# Shaping a nanobody against Antitoxin

The target is Antitoxin: MEKLTERIVIDPKVMHGKPVIMGTRVPVEIVLGSLAGGMEVKEVCNEYGLKREDVLAAIDYATKIISNEDVILLNA

The starting nanobody, numbered sequentially along its chain: QVQLVESGGGLVQAGGSLRLSCAVSGRTSLLSVVGWFRQAPGKEREFVAGINLRDGSTYVADSAKGRFTISRDNAKNSVYLQMDSLKPEDTALYYCAAIHLHLSGDPDEADLYFYWGQGTQVTVSS

Predicted starting complex, target first:
């Protein structure tokens, strides 16, 4: 397990090594995707068993990634 | 919260049939694929079949092809696994599981399934 930022870790044995909330199997991308899809912070917490600070940590992690990289159009 | 509840397991003779049901409740719009896994004692959990909830595509493991059929009933928010020509080797705890819509990957990879049911026992006697 490797700590990437506060409350965000990776472990190759958890969710294919995707960044997850520490102590959970909840990937950061699920948290961010749910918010982007219109879920409120409280709804995200209730759905995934997270604390408010876990949701904020996911946002903080994404902010740090963006601050260190150029924006790239990801064409899925 | 999304919840998955399996039913329909039981004891059946070899050659017989069972239909497993997975009732899906909660915020079901968060789900992309519902799948079935099974785990026999002392073995790893293995993929059996899955269905994409958006386009209806199905995926069936080689060990189950021709014998098992996965389907869904959107009105009941349920996914079914019809198991025919059962063999003693099919004896296992069967789990319903679901992939979150914001994850992507192969539907046969258990580690990508975010939601899991409690399992229903299928026992096939010879």
């Amino acid at each position: 397990m490797e700590k990437l930022t506060e409350r965000i870790v990776i472990d190759p044995k958890v969710m294919h090594g995707k960044p997850v909330i520490m102590g959970t199997r909840v990937p950061v991308e699920i948290v961010l995707g749910s918010l982007a899809g219109g879920m409120e912070v409280k709804e995200v917490c209730n759905e995934y068993g997270l604390k408010r600070e876990d949701v904020l940590a996911a946002i903080d992690y994404a902010t740090k990634i963006i601050s260190n990289e150029d924006v790239i159009l990801l064409n899925a | 919260q999304v919840q998955l509840v399996e039913s329909g397991g039981g004891l059946v003779q070899a050659g017989g049939s069972l239909r497993l049901s997975c009732a899906v409740s909660g915020r079901t719009s968060l789900l992309s694929v519902v799948g079935w896994f099974r785990q026999a004692p002392g073995k790893e959990r293995e993929f059996v079949a899955g269905i994409n909830l958006r386009d209806g595509s199905t995926y069936v493991a080689d060990s189950a092809k021709g014998r098992f059929t996965i389907s869904r009933d959107n009105a009941k928010n349920s996914v079914y696994l019809q198991m025919d020509s059962l063999k003693p080797e099919d004896t296992a705890l069967y789990y319903c599981a679901a992939i979150h819509l914001h994850l992507s990957g192969d539907p046969d990879e258990a580690d990508l399934y975010f939601y899991w049911g409690q399992g229903t026992q299928v026992t096939v006697s010879s």

All structures and shifts in binding here are computed predictions, unconfirmed by experiment.

## CDR1 and CDR3 around the target's E47 and Y48

Is the nanobody with L30Y and E109Y predicted to be a stronger binder than the starting design, or a weaker one?

A much weaker one, so the starting design remains the current lead. In CDR1, L30 rests against target E47, while E109 in CDR3 only grazes target H16. The variant has no reliable modelled position, so contacts cannot explain the drop.

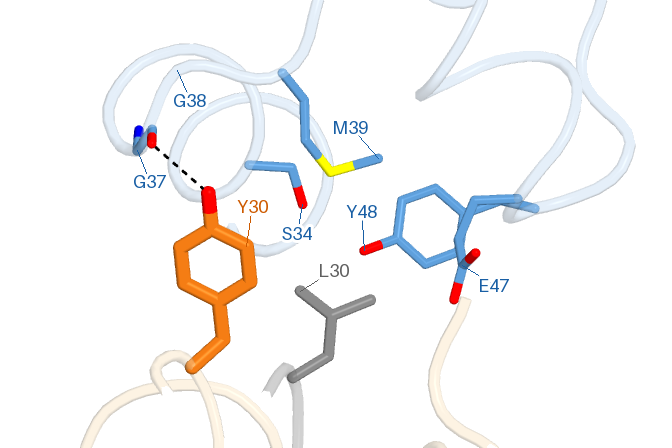
L30Y near target M39, E47 and Y48, with the old side chain gray, the new one orange and target residues blue. The close-ups each come from a single predicted structure, whose polar contacts are dashed; the discussion ignores those that don't recur across predictions.

Does L30S with F114I compromise predicted binding relative to the current lead?

Yes, severely. Binder F114 lies against target V26, P27, I30 and Y48, a largely hydrophobic patch. Isoleucine may cover it less well than a flat ring, but the new contacts are uncertain, and the shortened side chain at binder position 30 could also matter.

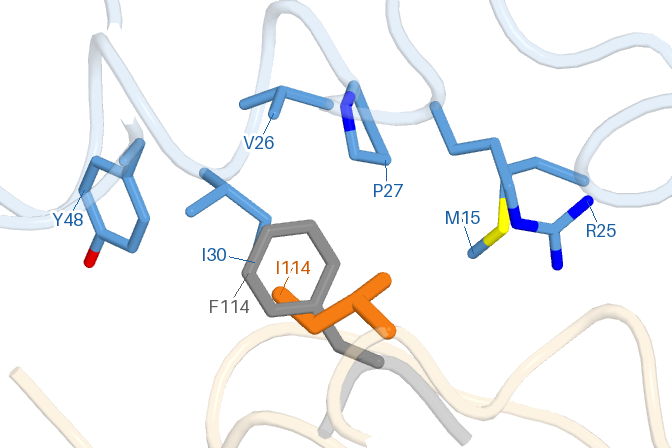
F114I beside target V26, P27, I30 and Y48.

Can I order H100L, E109T and D111T together without worrying about losing binding?

No, binding is expected to drop sharply. Binder H100 touches target I30 and hydrogen-bonds to Y48, while binder D111 bonds to the backbone of target M15 and H16. Leucine cannot supply histidine's hydrogen bond, one possible cost in a variant whose placement is unresolved.

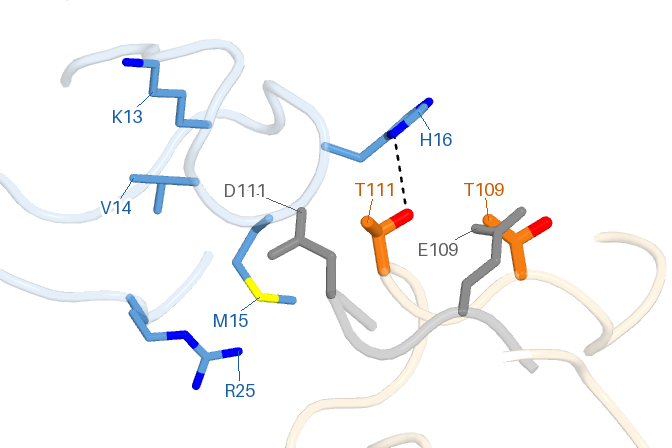
D111T and E109T near target M15, H16 and R25.

Up, down or flat: predicted binding after L30V, E109Y and F114I?

Far down. This round again removes the binder's ring from the hydrophobic patch and alters its contact with target E47. With no dependable structure, the loss cannot be divided among the swaps.

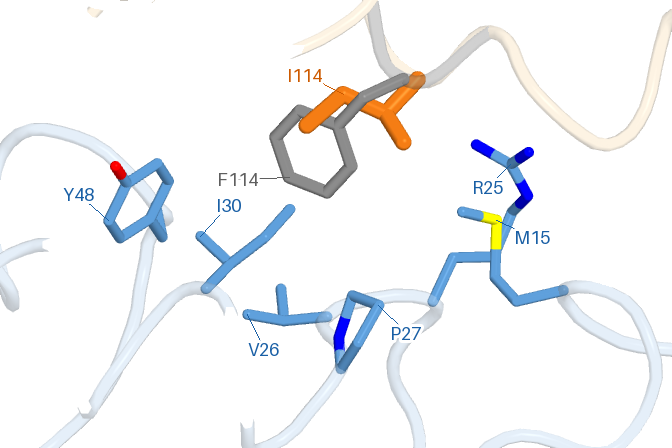
F114I, laid onto the earlier design's pose, near target V26, P27, I30 and Y48.

Is the variant with L30S and H102L predicted to bind worse than the current lead?

Yes, worse. Binder H102 sits against G33 in a target helix and hydrogen-bonds to its backbone. A leucine side chain cannot make that bond, although where either new residue settles is unclear.

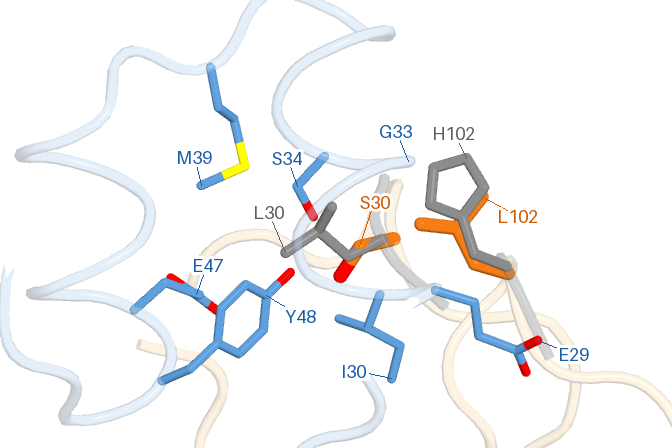
H102L and L30S near target G33, S34 and E47.

Do R27A and L103F make a stronger predicted binder, or a weaker one?

A weaker one. R27 in CDR1 leans on target M39 and forms a salt bridge with E43, while binder L103 meets target K18, P27, E29 and I30. Losing the charge pair is a plausible cause, but the variant cannot be placed well enough to tell.

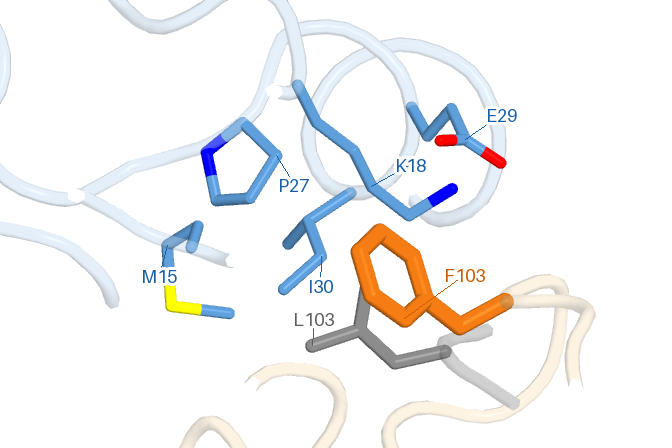
L103F among target K18, P27, E29 and I30.

Does pairing R27V with H100F compromise modelled binding?

Yes, badly. Valine has no charge to offer target E43, and phenylalanine keeps a ring but lacks the nitrogens that let histidine bond to target Y48. Both polar links may matter, though this is an inference from the old contacts alone.

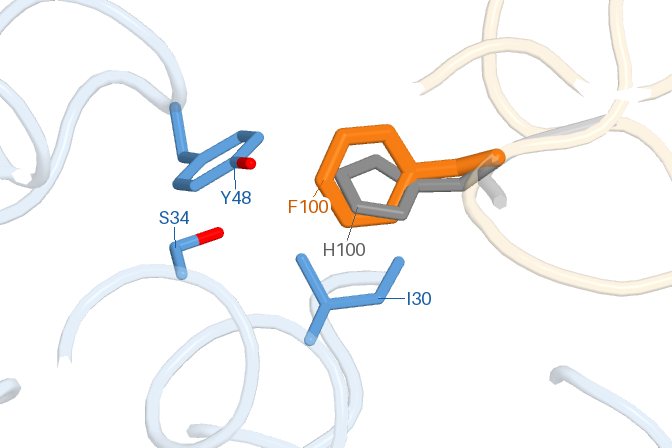
H100F, laid onto the earlier design's pose, beside target I30, S34 and Y48.

Can I order L30F with H100E and expect binding to hold?

No, a steep fall is predicted. Glutamate can accept a hydrogen bond, but it replaces a ring lying against target I30 and Y48 with a charge that may be costly to bury. The extra bulk at binder position 30 could contribute too, and no trustworthy structure separates these ideas.

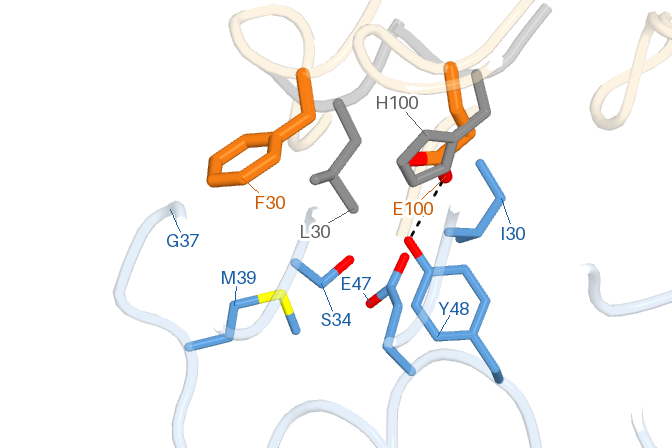
H100E and L30F near target I30, M39, E47 and Y48.

Up, down or flat: computed binding after L30S, H102L and D111E?

Down, as with L30S and H102L alone. Adding D111E keeps the binder's negative charge on a longer side chain and brings no evident rescue. Whether it still bonds to the backbone of target M15 and H16 is unknown.

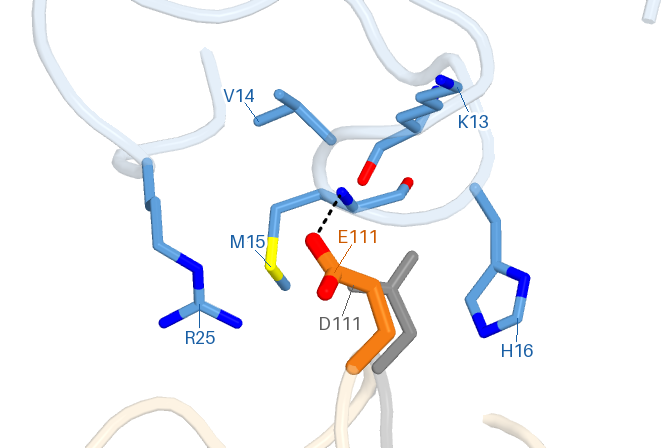
D111E beside target M15, H16 and R25.

Is the variant with L30F and F114W expected to bind worse than the current lead?

Yes, far worse. Both swaps enlarge side chains that already touch the target. Tryptophan keeps binder position 114 aromatic but may fit the patch around target P27 poorly, a guess that the uncertain structure cannot settle.

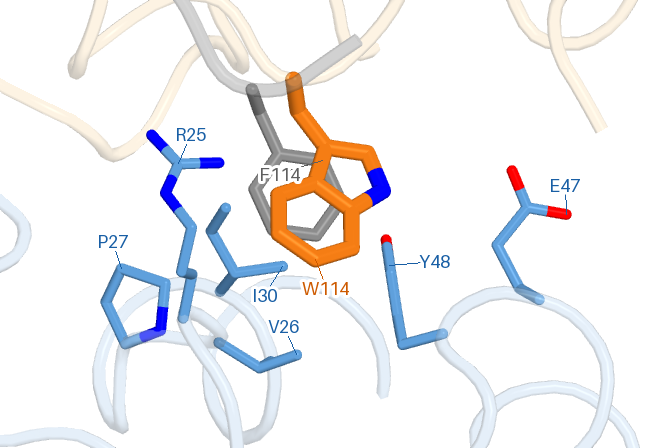
F114W near target V26, P27, I30 and Y48.

## CDR3 along the target's M15 and H16 loop

Which better describes the variant with L103E, D111N and Y115D: a stronger predicted binder, or a weaker one?

A far weaker one. Binder L103 touches target E29, and binder Y115 hydrogen-bonds to target E47, so both new acids could face like charges. Repulsion is a reasonable inference, but the new contacts are undetermined, as is the effect of neutralizing binder D111.

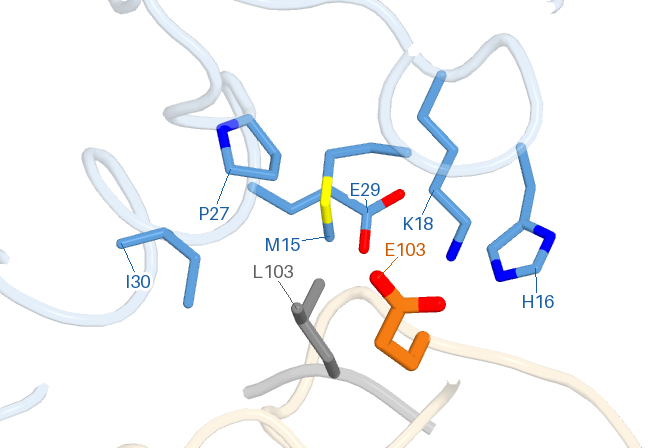
L103E among target K18, P27, E29 and I30.

Does D111S with L112F compromise binding relative to the current lead?

No, it is a predicted improvement, and both swaps carry forward. Binder D111 contacts and bonds to target M15 and H16, whereas the smaller S111 does so only with H16. Binder F112 lies against that histidine as leucine does, now offering an aromatic face, and binder F114 gains contact with target M15. The pair may let the loops fit more closely, though neither swap is tested alone.

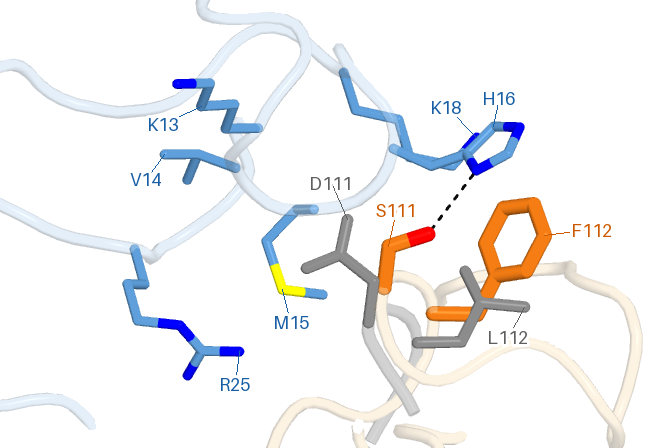
D111S and L112F beside target M15, H16 and K18.

## The target helix around I30 and G33

Can I order L30W with H102T without worrying about losing binding?

No, predicted binding falls far below that of the current lead. Binder L30 touches target E47, but W30 lies against target G33, S34 and M39. Binder T102 still meets G33 without histidine's hydrogen bond, and binder Y115 loses its bond to E47. The bulky tryptophan may be rearranging this side of the interface.

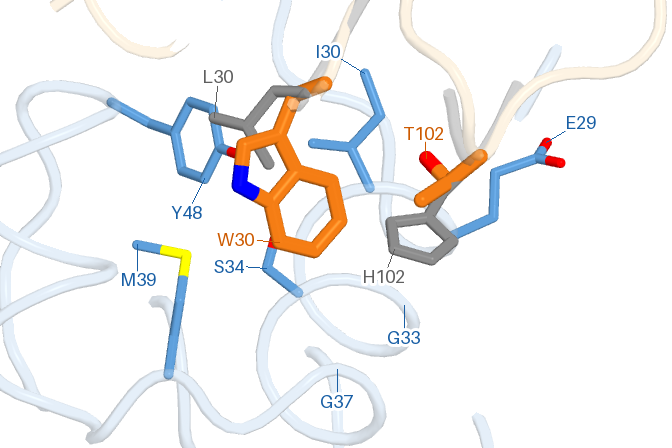
L30W and H102T near target G33, S34 and M39.

Up, down or flat: modelled binding after H100F and L103W?

Down by a wide margin. The binder again gives up the side chain that bonds to target Y48, and tryptophan may be too large for leucine's place by target P27 and I30. No reliable arrangement emerges to distinguish these explanations.

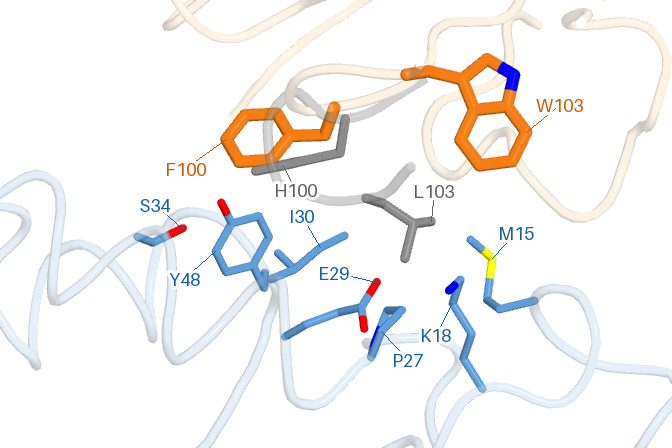
H100F and L103W, laid onto the earlier design's pose, near target P27, I30 and Y48.

Is the variant with H102S, F112H and Y115W predicted to bind worse than the current lead?

No, better, and it takes over as the current lead. Binder S102 only brushes the helix, giving up the bond to target G33, and binder W115 skims target Y48 instead of bonding to E47. Binder H112 stays against target H16, while S111 trades its packing and side-chain bond there for a backbone hydrogen bond. Binder R27 gains a salt bridge with target E47, which may offset these losses, but the contacts explain the gain only partly.

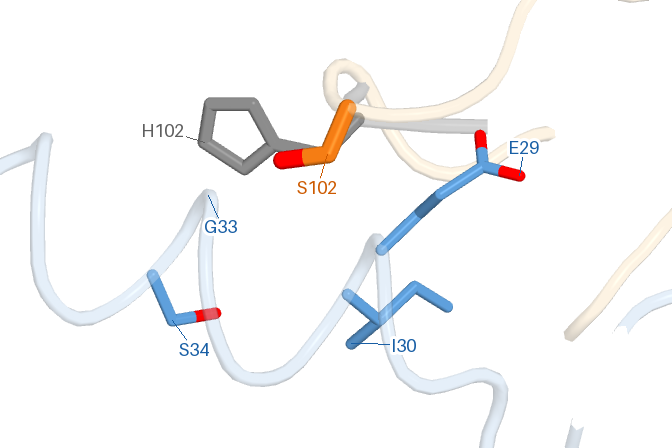
H102S beside target E29, I30, G33 and S34.

## The hydrophobic patch around the target's P27

Do L103F and F114I give a stronger predicted binder than the current lead, or a weaker one?

A much weaker one. In the current lead, F114 spans target M15, V26, P27, I30 and Y48 and makes a backbone hydrogen bond to R25. The variant's contacts are unresolved, but every round containing F114I fares very poorly, suggesting that the ring matters.

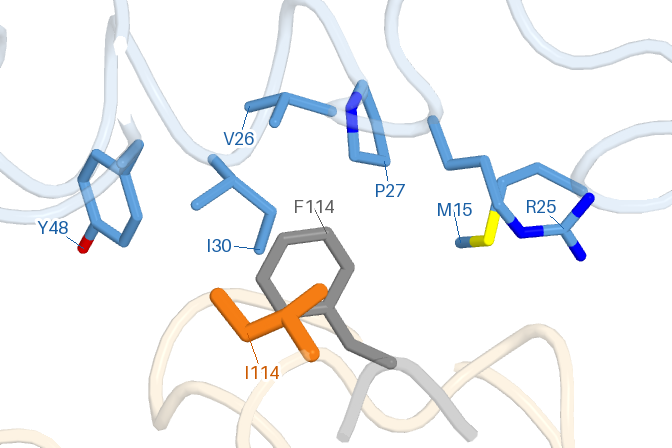
F114I among target M15, R25, V26, P27, I30 and Y48.

Does L103F with H112F compromise predicted binding?

No, it improves it, and both swaps are kept. Binder F103 retains leucine's contacts with target K18, P27, E29 and I30 and also reaches M15. The restored F112 rests on target H16, where binder S111 regains its packing and side-chain bond and now bonds backbone to backbone. Fuller coverage of this loop may explain the gain. L103F is evidently tolerated here, which points toward F114I as the cause of the previous round's loss.

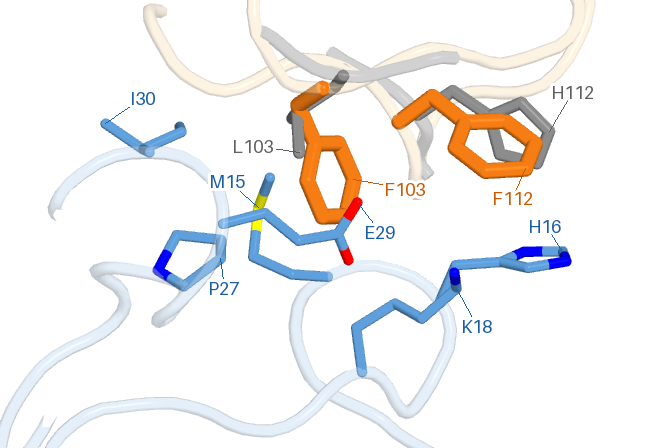
L103F and H112F near target M15, H16, K18 and P27.

Can I order Y113W with F114M and expect to keep binding?

No, a large loss is predicted, and the current lead stands. Binder Y113 bonds to target R25 through its backbone, which tryptophan could in principle preserve. Methionine replaces the rigid ring of binder F114 with a flexible chain, making it the likelier cause, though no dependable structure confirms this.

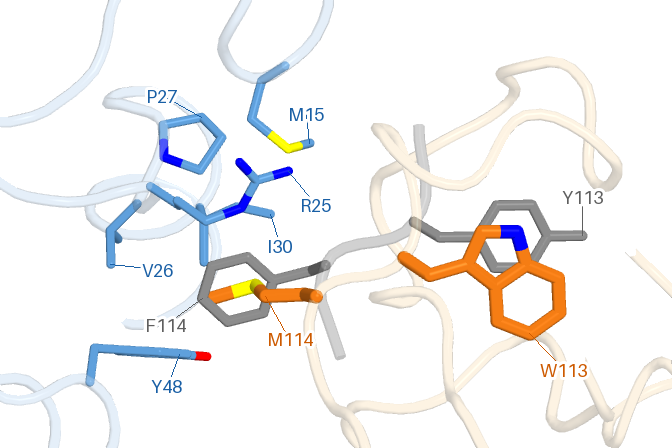
F114M and Y113W near target R25, V26, P27 and Y48.

## The whole interface

The best design carries H102S, L103F, D111S, L112F and Y115W. It is predicted to bind far better than the starting nanobody, and its interface is modelled with confidence.

Its sequence: QVQLVESGGGLVQAGGSLRLSCAVSGRTSLLSVVGWFRQAPGKEREFVAGINLRDGSTYVADSAKGRFTISRDNAKNSVYLQMDSLKPEDTALYYCAAIHLSFSGDPDEASFYFWWGQGTQVTVSS

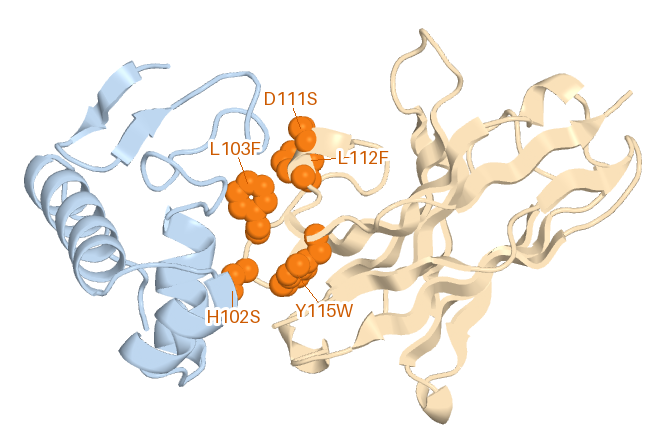
The whole final complex, with the target pale blue, the binder pale orange and side chains that differ from the start as orange spheres.

What does this target want from a binder?

The predictions favor phenylalanines at binder positions 103 and 114, covering the hydrophobic surface around target M15, P27 and I30. Beside them, binder H100 supplies a ring that can hydrogen-bond to target Y48. At target H16, they favor the binder's small, polar S111 next to an aromatic residue at 112, while the backbone at 113 and 114 holds target R25. In CDR1, they favor a positive R27 facing target E43 and E47, with L30 resting on E47. Binder positions 102 and 115 seem more adaptable, since serine and tryptophan are accepted there without the original hydrogen bonds.

The predictions disfavor variants that replace binder F114, H100 or L30, remove the charge at binder position 27, or put acids opposite target E29 and E47. Because every round combines swaps, these preferences are inferred from patterns across variants, and none is established for a single residue alone.